# Editing a minibinder against the phosphatase NudJ

The surface of NudJ that the binder covers is built from strands, loops and short stretches of helix, and it mixes aromatic and aliphatic side chains with polar and acidic ones. This phosphatase comes from an unclassified member of the Porticoccaceae, and the sequence used may represent one domain of it. All structures and outcomes here are computed, with designs judged by a predicted interface score and no affinity measured.

Target sequence: MENLVPDKIHLTVATVVRRHDEYLMVRETVDGKEVINQPAGHVEVGEDVLDAAVRETLEETAWDVKITGFIGFSNAKSPTSGITYYRLVFLAEPLHFNNDAELDSDINCAEWMTLDQIRDPSNVPRSDMVYKAIDDYLSGHIFPLEIFHNGL

Starting binder, 70 residues: HEKEIDPEALAAFLQLFEPFLEEFMERGVSEEAIREFLEEFAKRNFPDEVYRQMLEYFEERFRELREERQ

Predicted complex (target, then binder):
């Protein structure tokens, strides 16, 4: 696990991938419980954050995506470890579904979900950051990608 | 770099870091450690203009926060 500064900071990326009225979500098992999340994961050493966002989405959902905007930062502190996770949230559009892609072993499946499904109590979010990403997208300004070095 | 960034969008982007800066200061993260993070992270991910402005923003906020604590 990579720590940038200080040793206990964990930088991650996530994508809000929208198609019509649906969002690409993953189901994963954490501590024996199934939860939903956006495609998300840690930025690797030396990795550009836009590349990390595309890579994690492909690895977790088998979708190639194009990053189209930046939604914002979020953070959450683990109540048990005290580790703070910082998440860069990007807006993306789906390009291609790859039948041959190998999913991360911790991902049960990926599926397209409406807001009503995401907010349904039967779908437990991995953390409050899942809802914050959607809320930020719906109510926040989409920042131009030119802020990032590899933005178009 | 040849592309221009809307100054208002850049200003709004930099303000997204304010809560993180406040949290870092509360956790006792040194200004030196924060600069080290920004140098590695920002140089990799942002054009020189954005990187420079991000550093200036953080330095000014450190100065302001130190003054508030007096």
């Amino acid at each position: 696990m990579e720590n940038l500064v200080p040793d206990k900071i964990h930088l991650t990326v996530a994508t809000v991938v929208r198609r019509h009225d649906e969002y690409l979500m993953v189901r994963e098992t954490v501590d024996g419980k199934e939860v939903i999340n956006q495609p998300a994961g840690h930025v690797e050493v030396g990795e550009d954050v836009l590349d990390a966002a595309v890579r994690e989405t492909l690895e977790e959902t088998a979708w190639d995506v194009k990053i189209t905007g930046f939604i914002g930062f979020s953070n959450a502190k683990s109540p048990t470890s005290g580790i703070t996770y910082y998440r860069l949230v990007f807006l993306a559009e789906p390009l291609h579904f790859n039948n041959d892609a190998e999913l991360d072993s911790d991902i049960n499946c990926a599926e397209w979900m409406t807001l009503d499904q995401i907010r349904d109590p039967s779908n437990v979010p991995r953390s409050d950051m899942v809802y914050k990403a959607i809320d930020d997208y719906l109510s926040g300004h989409i920042f131009p990608l030119e802020i990032f070095h590899n933005g178009l | 770099h040849e592309k221009e960034i809307d100054p208002e969008a850049l200003a709004a982007f930099l303000q997204l870091f304010e809560p993180f800066l406040e949290e870092f200061m509360e956790r006792g993260v040194s200004e030196e450690a924060i600069r080290e993070f920004l140098e590695e992270f920002a140089k990799r991910n942002f054009p020189d203009e954005v990187y420079r402005q991000m550093l200036e923003y953080f330095e000014e906020r450190f100065r302001e926060l130190r003054e508030e604590r007096q």

Each step edits the running best and is compared with it. The first running best is the starting binder, which the model cannot place on the target with confidence.

## 1. F20L

F20L, in the binder's first helix, is level with the start by the score and is not kept. Leucine preserves hydrophobic character without the aromatic ring, but neither version has a reliable pose from which to read contacts.

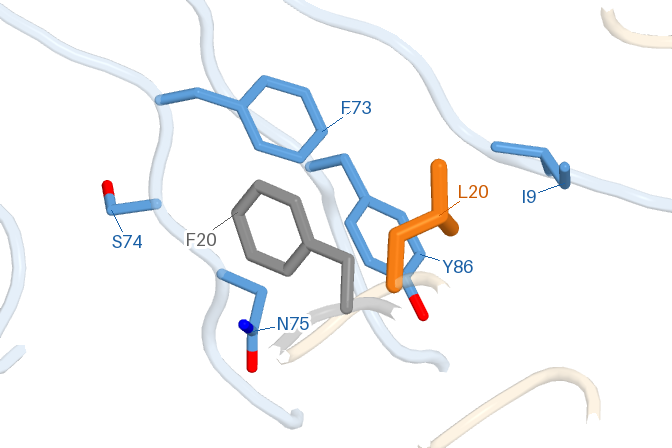
F20L near target Ile9, Phe73 and Tyr86, with the old side chain in gray, the new one in orange and target residues in blue. These views use one predicted model apiece and draw its polar contacts as dashes; the text counts only contacts that most of the models share.

## 2. F37L and N45D

Together, F37L and N45D are inferior by the score and are dropped. They remove a ring and add a negative charge in the second helix. The placement stays uncertain, so contacts cannot explain the loss.

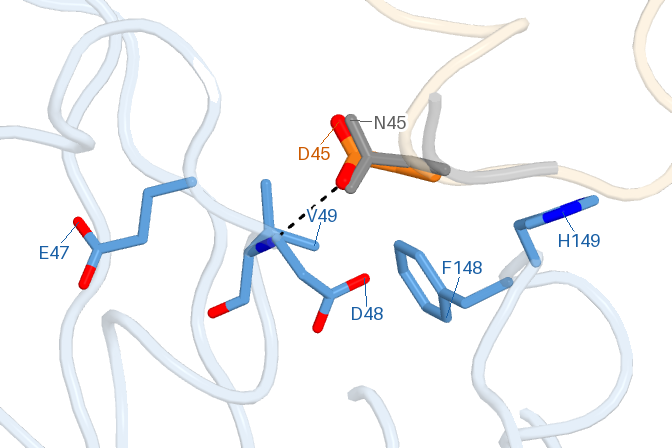
N45D beside target Glu47, Asp48, Val49 and His149.

## 3. A9S and A12V

With A9S and A12V the design is inferior by the score, and the start stands. Serine and valine both favor helices less than alanine does, which may matter in the first helix, although no dependable pose is available to test this.

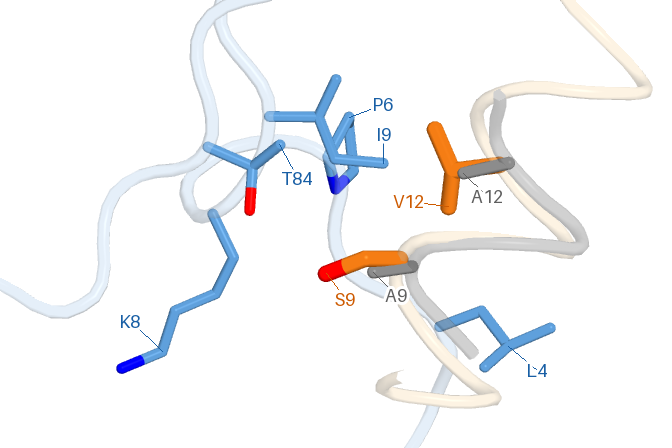
A9S and A12V with target Pro6, Lys8 and Ile9, the old binder overlaid on the new pose.

## 4. F13I and F41Y

F13I with F41Y also proves inferior by the score and is set aside. The first helix trades a ring for a branched chain, and a ring on the second gains a hydroxyl. No interface emerges to distinguish their effects.

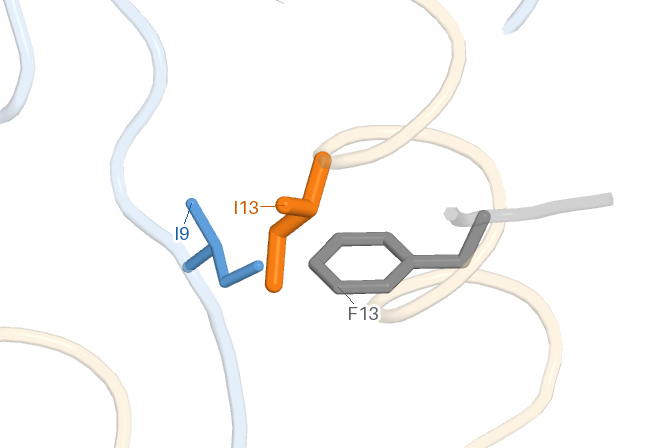
F13I near target Ile9, the old binder overlaid on the new pose.

## 5. F13L and F20L

The pairing of F13L and F20L is inferior by the score and is discarded. Because F20L alone makes little difference, the loss of binder Phe13 is the likelier cause, though the binding mode remains unresolved.

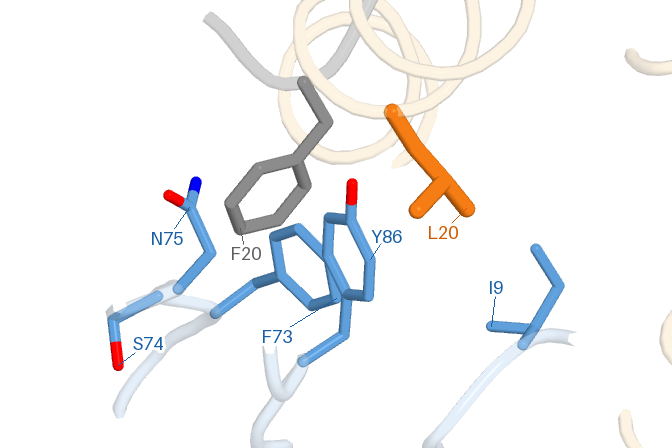
F20L with target Ile9, Phe73, Asn75 and Tyr86.

## 6. V29I

V29I leaves the score essentially unchanged and is not adopted. It adds one carbon in the loop between the first two helices, and the binder still has no settled position.

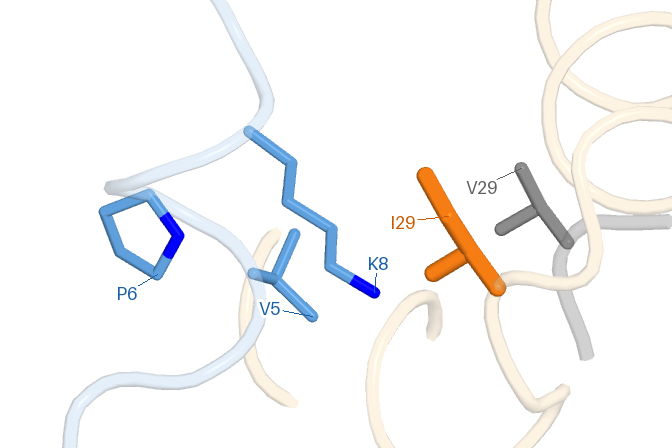
V29I near target Val5, Pro6 and Lys8.

## 7. A12V and F24M

A12V plus F24M is comparable to the start by the score, so neither is retained. One side chain in the first helix grows, while another exchanges its ring for a flexible chain. The pose is still uncertain.

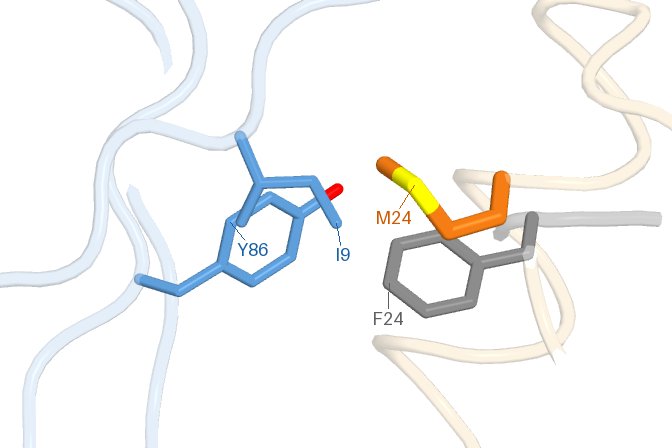
F24M beside target Ile9 and Tyr86.

## 8. F13L and F46H

Combining F13L with F46H gives a design that is inferior by the score and goes no further. Two phenylalanines are lost, one from the first helix and one from the loop after the second. There are no trustworthy contacts to interpret.

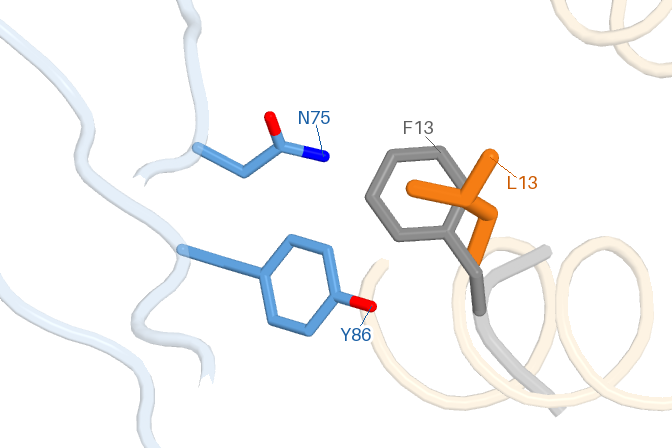
F13L with target Asn75 and Tyr86, the old binder overlaid on the new pose.

## 9. L16M and A33L

L16M and A33L roughly tie with the start by the score and are left behind. A more flexible hydrophobic side chain on the first helix and a larger one on the second do not define a binding mode.

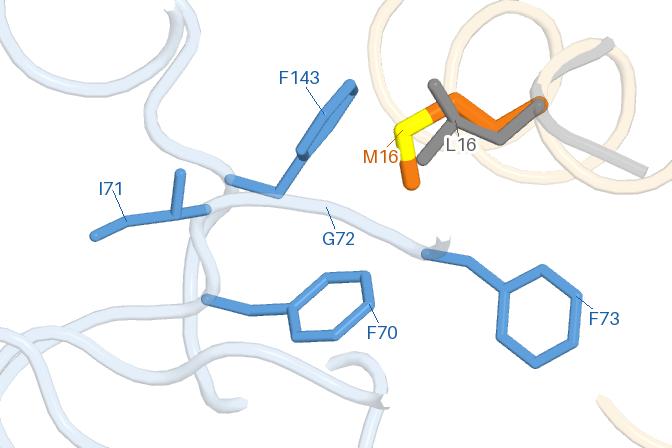
L16M near target Phe70, Phe73 and Phe143.

## 10. I5M and F13H

The variant carrying I5M and F13H is inferior by the score and is dropped. It alters the N-terminal loop and puts a polar ring in the first helix. Although no firm pose explains it, every variant so far that replaces binder Phe13 loses ground.

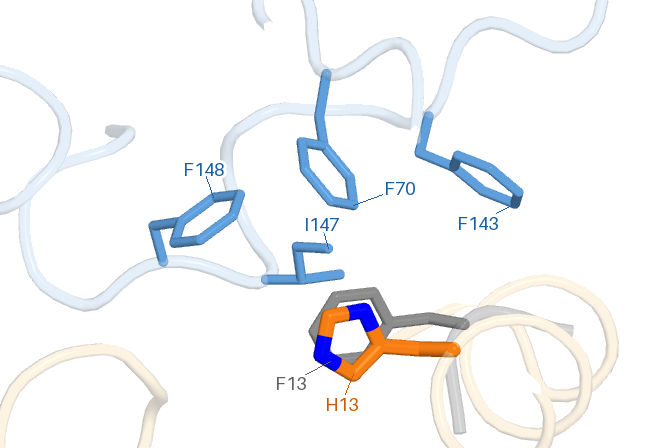
F13H with target Phe70, Phe143, Ile147 and Phe148.

## 11. V29M and F37H

V29M with F37H makes no appreciable difference to the score, and the start remains the running best. The connecting loop gains a longer side chain and the second helix a more polar one, but the placement stays ambiguous.

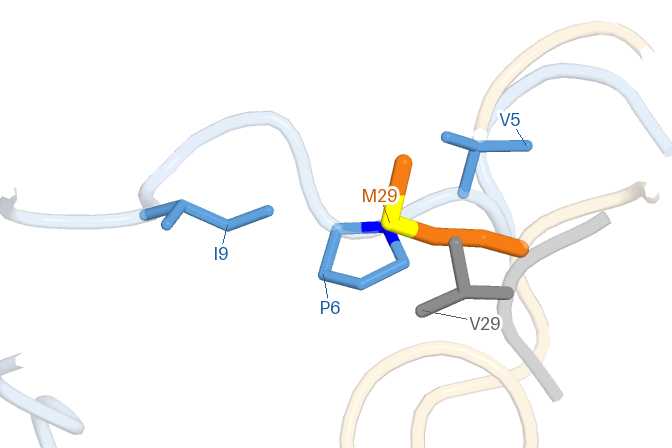
V29M near target Val5, Pro6 and Ile9.

## 12. L16Y and E23V

By the score, L16Y with E23V is inferior, and both are discarded. The first helix gains a bulky phenol and loses a carboxylate. Without a credible pose, the cause is unclear.

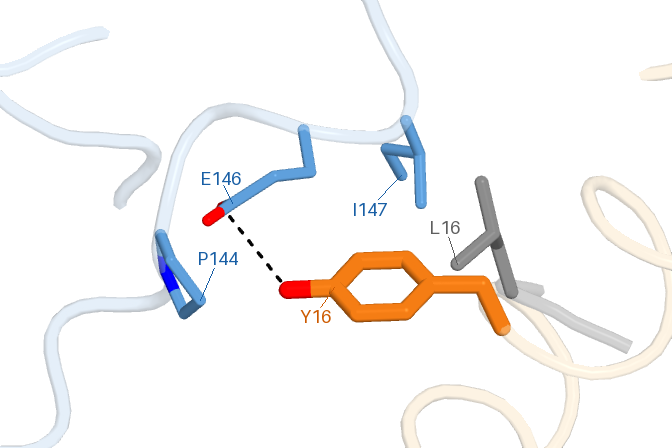
L16Y with target Pro144, Glu146 and Ile147, the old binder overlaid on the new pose.

## 13. E23D and N45S

E23D with N45S is superior by the score and becomes the running best. Where no contacts could be assigned before, a defined interface now appears. Binder Asp23, in the first helix, packs against target Tyr86 and hydrogen-bonds to it. Binder Ser45, in the second helix, rests against target Val49 and hydrogen-bonds to its backbone, while also forming a backbone-to-backbone hydrogen bond with target His149.

Both edits shorten a polar side chain, which may allow a closer approach with less flexibility to give up. Neither is tested alone, so the gain belongs to the pair.

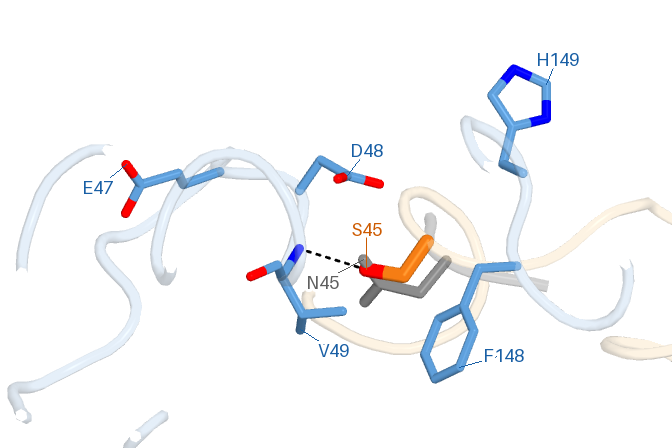
N45S beside target Asp48, Val49, Phe148 and His149.

## 14. R44I

R44I is superior by the score and is carried forward. Binder Arg44, in the second helix, lies against target Gly46; isoleucine preserves that contact and also meets target Asp48.

A positive charge might seem the natural partner for this acidic loop, yet the arginine shows no salt bridge to it. A compact, branched side chain plausibly fits better over the backbone that glycine leaves exposed.

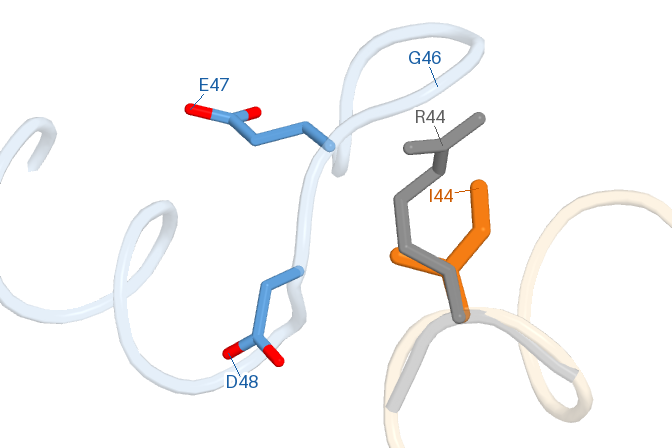
R44I with target Gly46, Glu47 and Asp48.

## 15. A12G and L16M

A12G and L16M together are on a par with the running best by the score and are not kept. Binder Ala12 lies against target Phe143, which glycine only grazes. One helical turn along, methionine retains the contacts of binder Leu16 with target Phe70, Phe73 and Phe143 and adds target Gly72. Binder Phe20 also reaches target Ser74. The gains and the loss may cancel, or each may be too small to matter.

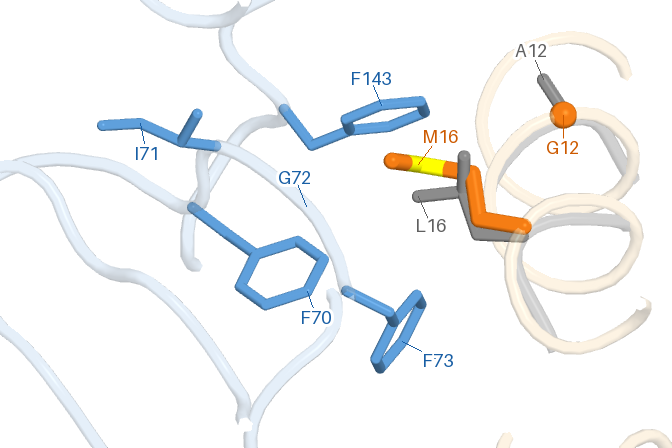
A12G and L16M with target Phe70, Gly72, Phe73 and Phe143.

## 16. L16Y and R27W

Introducing L16Y and R27W makes the design inferior by the score, and the running best is unchanged. Binder Tyr16 touches target Gly72 and Phe143 but gives up Phe70 and Phe73. At the end of the first helix, binder Arg27 hydrogen-bonds to target Tyr86 and to the backbone of Pro6 and Lys8. Tryptophan instead lies along target Asn75, Ala76, Lys77 and Thr84, with a hydrogen bond from its backbone to Lys77.

Binder Phe20, Phe24 and Phe37 gain contacts, but binder Ala12 leaves target Phe143, binder Phe13 leaves target Phe148, and binder Asp23 loses its bond to target Tyr86. The two large rings appear to shift the helix into a less favorable position.

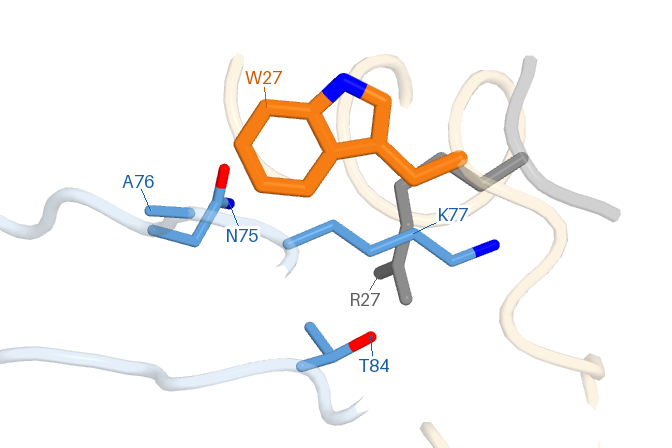
R27W with target Asn75, Ala76, Lys77 and Thr84, the old binder overlaid on the new pose.

## 17. F13H and E40V

F13H with E40V is far inferior by the score and is discarded. The model can no longer place the binder reliably. In the running best, binder Phe13 sits among target Phe70, Phe143, Ile147 and Phe148, whereas binder Glu40, in the second helix, just brushes target Val45.

Histidine's polar nitrogens would be poorly accommodated in such a hydrophobic cluster. F13H is thus the likelier cause, consistent with the earlier replacements at this position, although it is not isolated here.

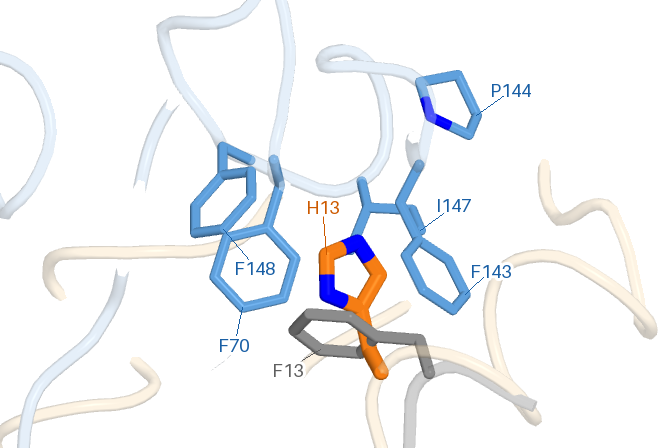
F13H with target Phe70, Phe143, Ile147 and Phe148, the variant overlaid on the earlier design's pose.

## 18. F20L and F24V

The combination of F20L and F24V is superior by the score and takes over as the running best. At binder position 20, contacts with target Phe73 and Tyr86 give way to contacts with Ile9 and Tyr86. Binder Phe24 touches target Ile9 and Tyr86, whereas valine has no consistent partner. Binder Asp23 gains a hydrogen bond to target Asn75, while binder Arg27 loses its bond to target Tyr86 and binder Leu16 leaves target Phe73.

These contacts do not readily explain the gain. One possibility is that two rings on successive helical turns crowd the same patch.

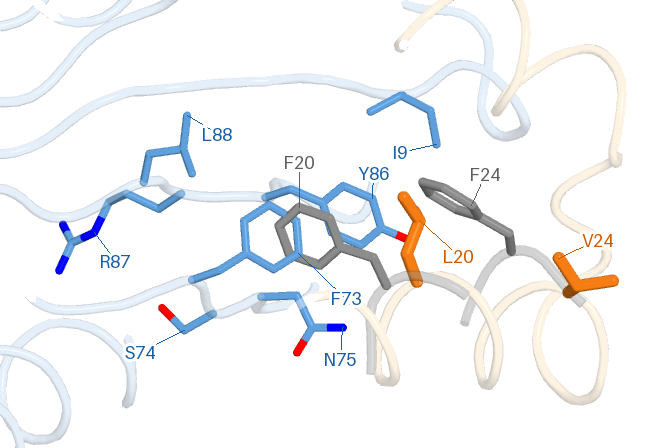
F20L and F24V with target Ile9, Phe73, Asn75 and Tyr86.

## 19. P19L and L20F

P19L with L20F is superior by the score, and both edits are kept. Binder Pro19 only skims target Asn75, and leucine makes no lasting contact, so any benefit there may come from removing a proline from within the helix. The restored binder Phe20 holds target Ile9 and Tyr86 and adds Phe73.

Binder Ala9, Leu10 and Val24 gain contacts with target Pro144, Ile147 and Ile9, respectively. Binder Ile5, Phe13 and Phe17 lose theirs with target Ile147, Phe148 and Phe73, in that order. The helix seems to reseat, and the ring at position 20 may fit better with a small neighbor at 24, though the two edits cannot be separated.

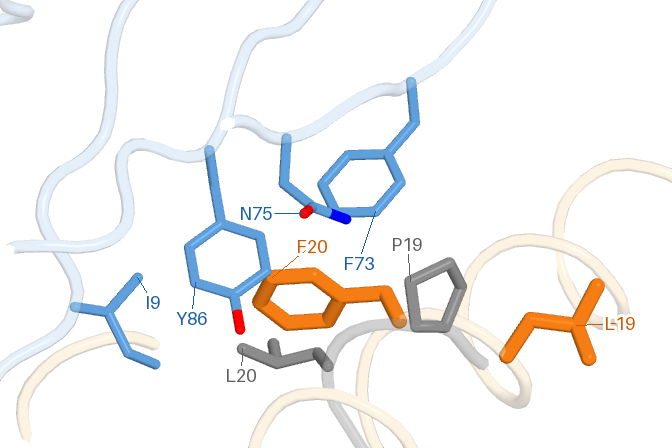
P19L and L20F with target Ile9, Phe73, Asn75 and Tyr86.

## The resulting design

The best design overall comes from step 19. It carries P19L, E23D, F24V, R44I and N45S, is far superior to the start by the score, and has a confidently predicted interface.

Final sequence: HEKEIDPEALAAFLQLFELFLEDVMERGVSEEAIREFLEEFAKISFPDEVYRQMLEYFEERFRELREERQ

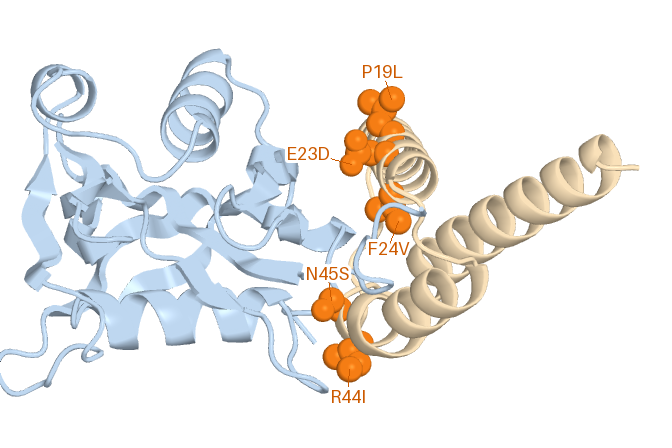
The whole final complex, with the target in pale blue, the binder in pale orange and side chains that differ from the start as orange spheres.

## What the predictions favor on this target

The predictions favor a hydrophobic first helix. Binder Phe13 covers target Phe70, Phe143 and Ile147, with Leu16 beside it against target Phe70, Phe73 and Phe143. Binder Phe20 and the smaller Val24 share target Ile9 and Tyr86. Polar groups finish this helix: in the final model, binder Asp23 hydrogen-bonds to target Tyr86, and binder Arg27 to target Asn75, Thr84 and Tyr86.

On the second helix, binder Phe37 and Phe41 together cover target Ile9, Leu11, Val43 and Val45. Isoleucine is preferred to arginine at position 44, against target Gly46 and Asp48, and a small serine at 45 bonds to the backbone of target Val49. Binder Phe46 and Pro47 then rest on target Ile147 and Phe148.

The predictions argue against replacing binder Phe13, since isoleucine, leucine and histidine there appear only in inferior designs. The same holds for tyrosine at 16 and, in one test, tryptophan at 27. Each of these comes with a second edit, so the warnings are inferences, and the evidence is most consistent for keeping phenylalanine at position 13.